The target is a sensor histidine kinase from Sphingobacterium.

Target sequence: MLDDSIQELRRVAHHMMPESLLRYGLKASLTDFCAAIPIADFHYFGNETRLSEKMEIMIYRCIHELVNNALKHAQPSHINVQLVQEENRISFTVQDDGIGFDQEQVTEGMGLQNVRQRVDAFQGKMNIYSSGQGTAVLVKMAIEQKLI

Starting binder sequence: QRRRRRALIERIFRRYFEARGRRRMLEAALRAYRSGDLEEFVERQRHHRDRRDYNILLFFYFFARFLADDDDQ

The predicted pose of the binder on its target:
């Protein structure tokens, strides 16, 4: 079994806004983050146009929190992280194959509540699907455009 | 916009299933997606032998629906 303390230290270090996010954007920073987690894969699709700093920070923190939730609570054998950037919309998914939960009987934990609050602040949408097959959290939001 | 979104979703399906060597599943899923029958296709696969493939298929159905859902409230 991997030492949960080592994984917790890794997660805390990335919470400090890795230099790669500010310098190279979400694709590079999430590639690095997921590479540090043996059971996690990261897939990126779409264009690589830089988003606003606020939006990049928010998306990174959401994905970081969702991956932490999966590692902490789901006992997964695999975690998939996906980011899709369209021209006017960005979406991401964090999906695990671990222990799910019954959404009708379980109140959202503090981690999911934090993610929902951040998504809501950007007027995004968040869907959660959880079962004995695992959990998928899907988020989408408009890319803020500055028309000049 | 809808045409570009469908092409993007198809690229995503291909990435996941080709990497797993699941060409027959991919082609059947893509046919079902293009014809609007993906929900029925996924239901027929619920007893699929590879649980990882079914889980990917199920969540990609949710993803495709989620992403294609217009905000036409």
């Amino acid at each position: 079994m991997l030492d949960d303390s080592i994984q917790e230290l890794r997660r805390v270090a990335h919470h400090m806004m890795p230099e790669s996010l500010l310098r190279y954007g979400l694709k590079a920073s999430l590639t690095d983050f997921c590479a540090a987690i043996p059971i996690a894969d990261f897939h990126y699709f779409g264009n690589e146009t830089r988003l606003s700093e606020k939006m990049e920070i928010m998306i990174y923190r959401c994905i970081h929190e969702l991956v932490n939730n999966a590692l902490k609570h789901a006992q997964p054998s695999h975690i998939n992280v996906q980011l899709v950037q369209e021209e006017n919309r960005i979406s991401f998914t964090v999906q695990d194959d671990g222990i799910g939960f019954d959404q009708e009987q379980v109140t959202e934990g503090m981690g999911l509540q934090n993610v929902r609050q951040r998504v809501d602040a950007f007027q995004g949408k968040m869907n959660i699907y959880s079962s004995g097959q695992g959990t998928a959290v899907l988020v989408k939001m408009a890319i803020e455009q500055k028309l000049i | 916009q809808r045409r570009r979104r469908r092409a993007l979703i198809e690229r995503i399906f291909r990435r996941y299933f080709e990497a797993r060597g699941r060409r027959r599943m991919l082609e059947a899923a893509l046919r079902a997606y293009r014809s609007g029958d993906l929900e029925e296709f996924v239901e027929r696969q619920r007893h699929h032998r590879d649980r990882r493939d079914y889980n990917i298929l199920l969540f990609f159905y949710f993803f495709a629906r989620f992403l294609a859902d217009d905000d036409d409230q």

All structures and binding effects described here are computed, and would need to be confirmed by experiment.

With D69E, the predicted affinity of the binder for the target rises. On helix 4 of the binder, D69 only grazes target K140, whereas glutamate forms a salt bridge with it. The extra methylene probably brings the same negative charge within reach of the lysine. This design becomes the current lead.

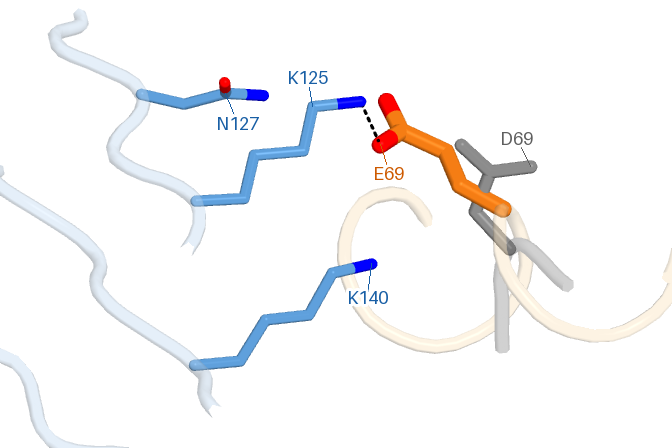
D69E near target K125, N127 and K140, with the old side chain in gray, the new one in orange and target residues in blue. Dashes in these pictures mark polar contacts in a single prediction; only those that persist from model to model count as bonds in the text.

The I56Q variant shows poorer predicted binding than the current lead. Binder I56, on helix 4, has no lasting contact with the target, and glutamine merely brushes target Q95. The isoleucine may help the binder's own packing, although the contacts do not establish this. I56 is retained.

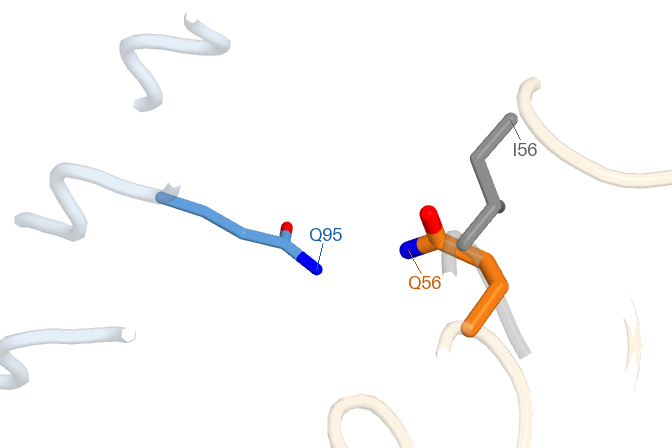
I56Q beside target Q95.

According to the prediction, L67Q makes the binder worse at holding the target. The helix 4 leucine rests against target R89, while glutamine hydrogen bonds to target R89 and S91. Salt bridges also appear from binder R5 to target E86 and from binder D70 to target K125. These polar gains apparently fail to repay the lost nonpolar packing, and L67 stays.

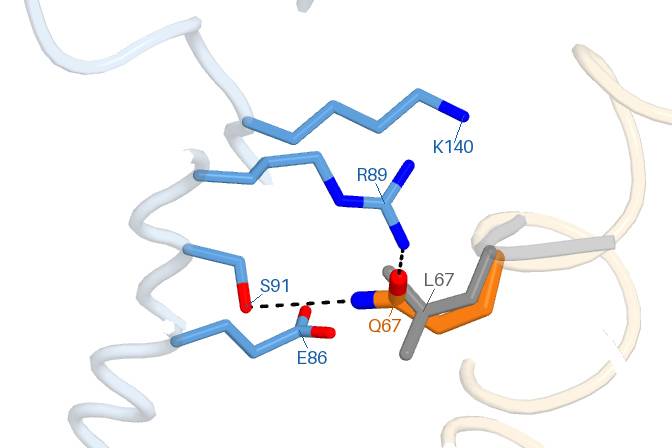
L67Q with target E86, R89, S91 and K140.

The model suggests that N55T+F63S leaves affinity for the target lower than before. On helix 4, position 55 trades a backbone hydrogen bond with target Q95 for glancing contact with target Q95 and Q133. Position 63 exchanges packing against target V84 and L138 for a hydrogen bond to target Q82, and binder L67 loses its packing against target R89. Uncovering a hydrophobic patch is a plausible cost, but neither mutation is tested alone. Both are discarded.

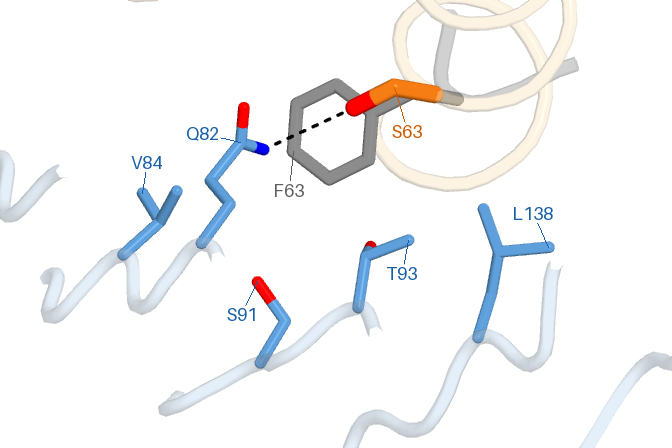
F63S among target Q82, V84, S91, T93 and L138.

With F66L, the computed affinity falls sharply. Binder F66, on helix 4, lies against target K125, N127, L138, V139 and K140 and makes a backbone hydrogen bond to K140. The leucine design cannot be placed reliably on the target, so its contacts are unknown. A smaller, branched side chain probably cannot cover the surface that the flat ring spans, and F66 is kept.

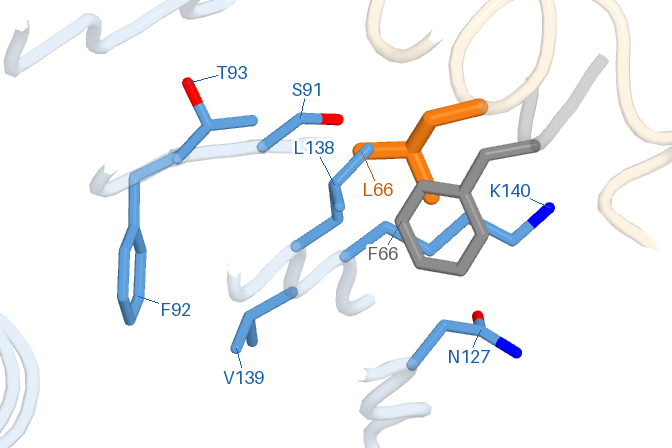
F66L with target residues including N127, L138, V139 and K140.

The R65Y variant shows much poorer binding in the model. In the current lead, R65 on helix 4 makes no persistent contact with the target, and the tyrosine design has no dependable binding geometry. The contacts therefore leave this large loss unexplained. The arginine remains.

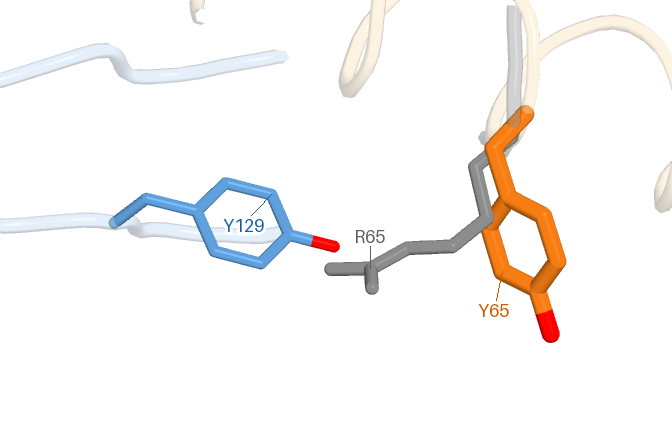
R65Y near target Y129.

According to the prediction, L8Y+R52H makes the binder far worse at holding the target. L8, on helix 1, sits against target V84 and E86. R52, on helix 4, forms a salt bridge with target D41 and both packs against and hydrogen bonds to target H78. No trustworthy complex emerges for the variant. Tyrosine may be too bulky, and the shorter, mostly neutral histidine is unlikely to preserve the salt bridge, but their effects cannot be separated. Neither is carried forward.

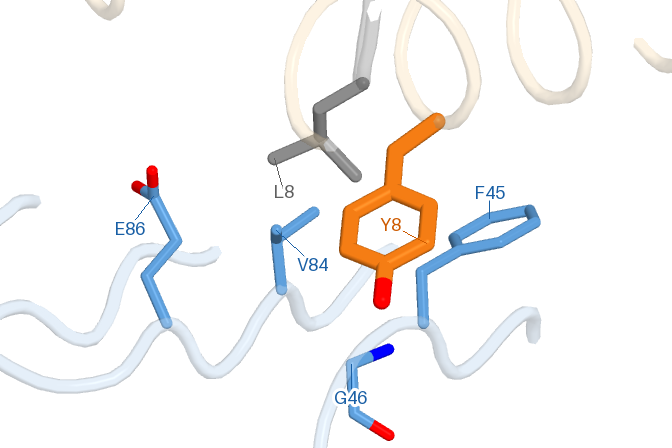
L8Y with target F45, G46, V84 and E86.

The model suggests that I12W leaves affinity much lower than before. On helix 1, isoleucine contacts target F45 and V84, whereas tryptophan keeps F45 but meets the polar Q82 in place of V84. Binder Y16 loses its hydrogen bond to target Q82, which suggests that the large indole crowds its neighbors. Gains elsewhere, including a salt bridge from binder R20 to target D41, do not compensate, and I12 is retained.

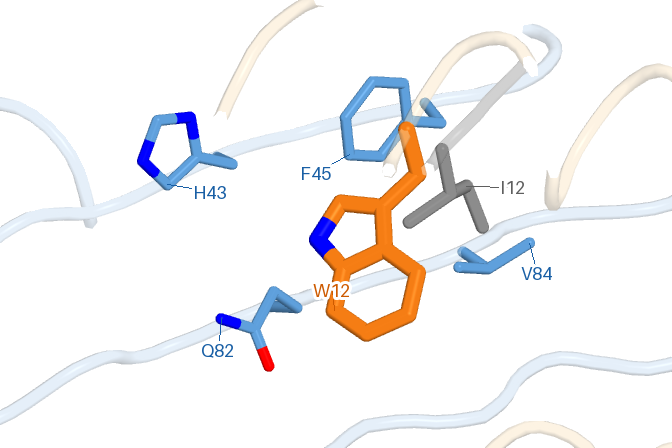
I12W among target H43, F45, Q82 and V84.

With R51Q, the predicted affinity stays about where it was. The helix 4 arginine hardly reaches target Q133, while glutamine hydrogen bonds to it, and binder Y16 stops packing against target Q82. The changes may offset each other, or the new bond may be worth little in competition with water. The current lead is unchanged.

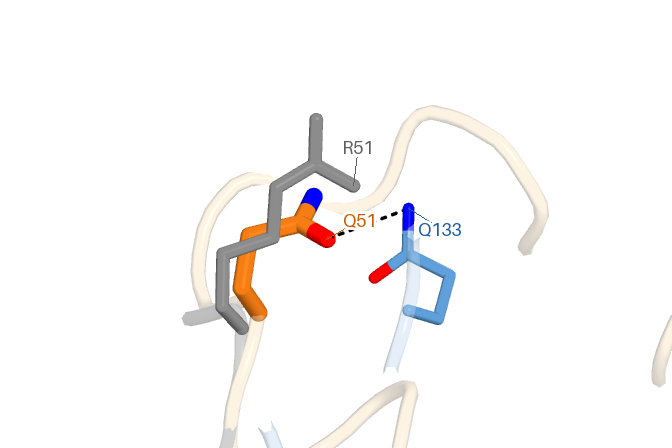
R51Q beside target Q133.

The R5K variant shows essentially unchanged predicted binding. On helix 1, either side chain places a positive charge near target R89, so any repulsion presumably persists. The mutation is not adopted.

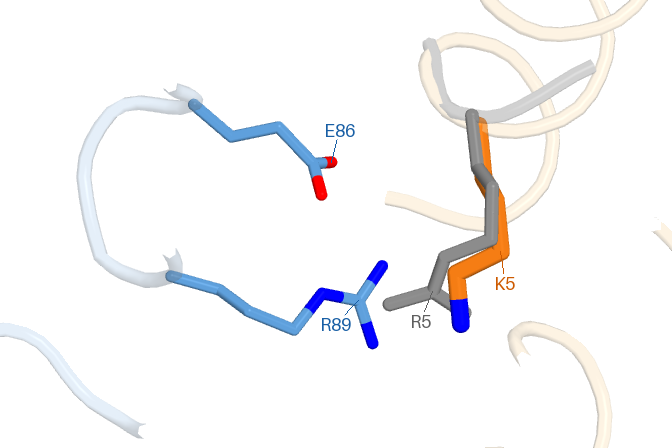
R5K with target E86 and R89.

According to the prediction, F60L makes the binder far better at holding the target. Neither phenylalanine nor leucine at this helix 4 position touches the target consistently, so direct contacts do not account for the gain. Leucine may fit better within the binder and help seat the helix, though this is conjecture. The design, now carrying D69E+F60L, becomes the current lead.

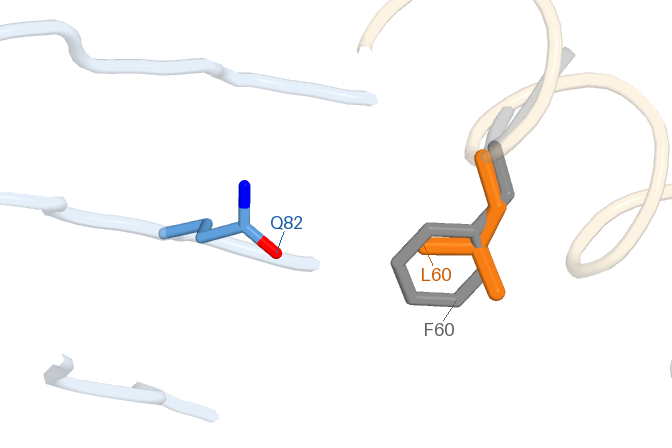
F60L shown with target Q82.

The model suggests that R51H+F66Y leaves affinity far below that of the current lead. Both sites are on helix 4, where histidine at 51, like arginine, only skims target Q133. Tyrosine at 66 retains most of the ring's packing, except against target K125, and adds hydrogen bonds to target N127 and the K125 backbone. Among other shifts, binder E69 loses a salt bridge with target K125, and binder Y16 a hydrogen bond to target N80. Accommodating the hydroxyl may be costly, but a contribution from R51H cannot be excluded. Both mutations are dropped.

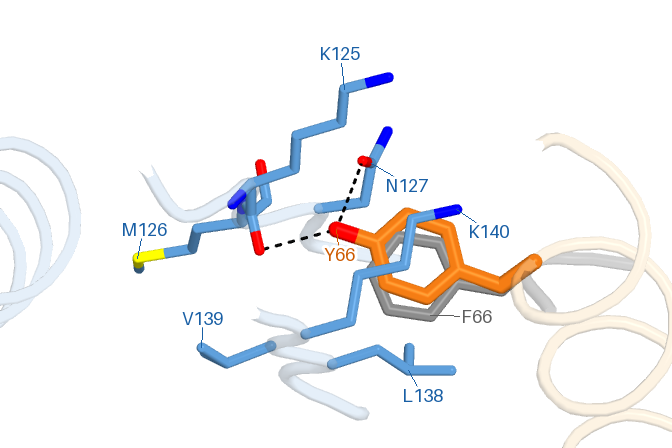
F66Y among target K125, M126, N127, L138, V139 and K140.

With F62M, the computed affinity remains roughly the same. Methionine on helix 4 lies against target Y129 as phenylalanine does, suggesting that this contact needs no aromatic ring. Binder Y16 loses its packing against target F45, and binder R65 its hydrogen bond to target Y129, at no evident net cost. The current lead stands.

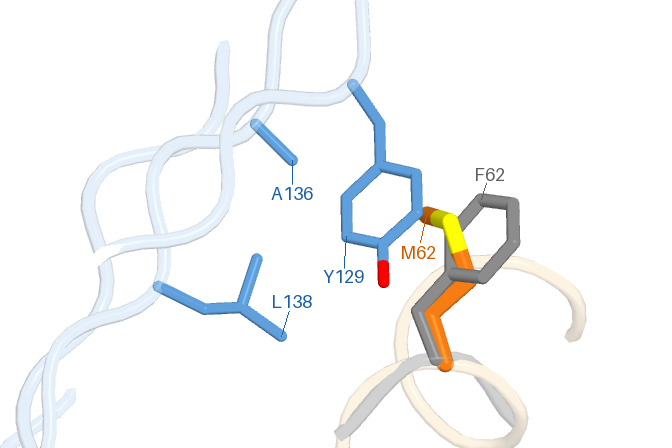
F62M with target Y129, A136 and L138.

The Y16H variant is predicted to bind more poorly. From helix 1, tyrosine spreads across target H43, F45, N80 and Q82, hydrogen bonding to N80 and Q82. Histidine keeps only the H43 packing and the Q82 bond, and the salt bridge from binder R4 to target E87 also disappears. The smaller ring probably lacks the reach to serve both aromatic and amide partners fully, so Y16 stays.

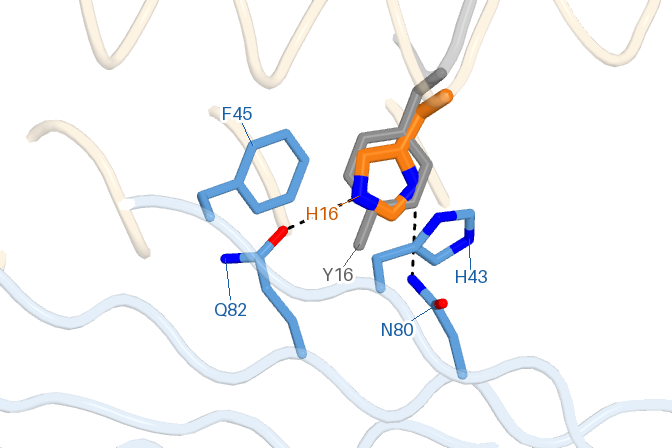
Y16H among target H43, F45, N80 and Q82.

According to the prediction, F62S makes the binder neither appreciably better nor worse at holding the target. Even serine maintains contact with target Y129, with the same losses at binder Y16 and R65 seen for methionine. This helix 4 position appears tolerant of both size and polarity. The mutation is not carried forward.

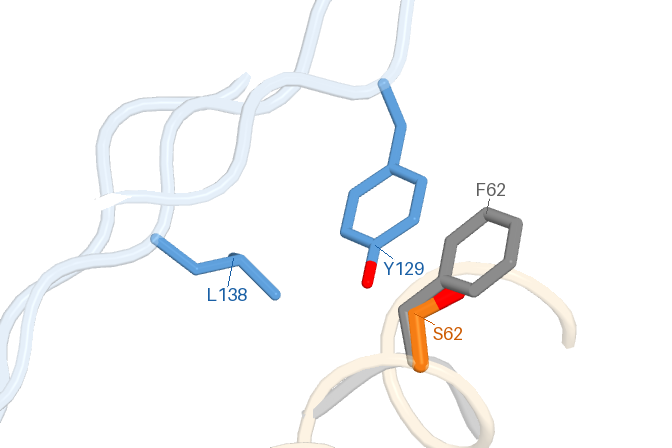
F62S near target Y129 and L138.

The model suggests that F59M+F62R leaves affinity higher than before. On helix 4, F59 contacts target Q82 and T93, whereas methionine lies against target T93 and Q95. Arginine at 62 preserves the packing against target Y129, while binder F63 loses contact with target L138. Flexible methionine may follow the strand surface more closely, and arginine could form a cation–π interaction with the tyrosine, but the gain can be assigned only to the pair. Both join the current lead.

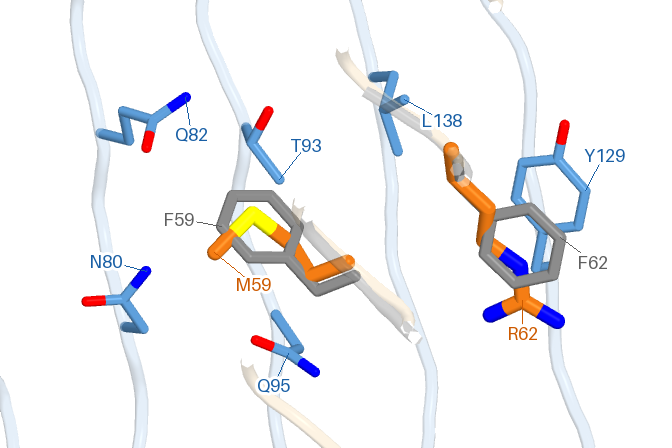
F59M+F62R with target residues including Q82, T93, Q95, Y129 and L138.

The best design overall carries F59M+F60L+F62R+D69E and is predicted to bind far better than the starting binder.

Final binder sequence: QRRRRRALIERIFRRYFEARGRRRMLEAALRAYRSGDLEEFVERQRHHRDRRDYNILLMLYRFARFLAEDDDQ

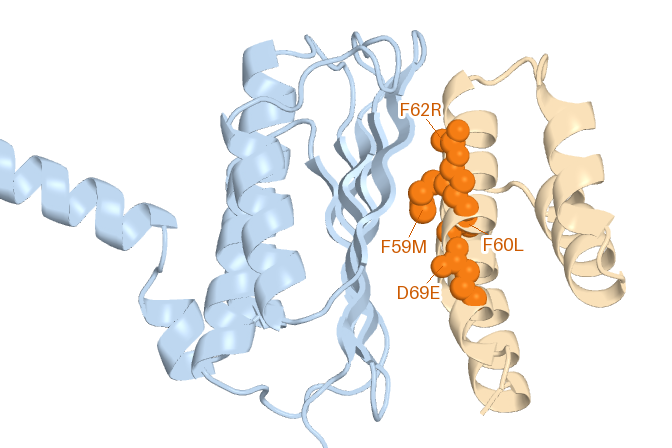
The final complex, with the target in pale blue, the binder in pale orange and side chains that differ from the start as orange spheres.

The predictions favor a binder that lays helices 1 and 4 across the target's strands, combining well-fitted nonpolar side chains with flanking charges. On helix 1, they favor aliphatic L8 and I12 over target V84, with I12 also meeting target F45, and a tyrosine at 16 that reaches target N80 and Q82. On helix 4, they favor phenylalanine at 66 against target N127 and L138 to K140, and leucine at 67 against target R89. Binder F63 over target V84, M59 against target T93 and Q95, and R52 beside target D41 and H78 also appear suitable, although, as for L8, the evidence comes from paired mutations.

Glutamate is preferred to aspartate at binder position 69, where it reaches target K140, and leucine is strongly preferred to phenylalanine at 60 despite having no regular target partner. Binder position 62 accepts varied side chains, while 5 tolerates lysine and 51 glutamine. The predictions disfavor tryptophan at 12, histidine at 16, leucine at 66 and possibly tyrosine there. They also disfavor glutamine at 56 and tyrosine at 65, so residues with little target contact are not automatically free to change. Above all, they weigh against trading fitted nonpolar packing for extra hydrogen bonds, an exchange that repeatedly accompanies weaker predicted binding to this target.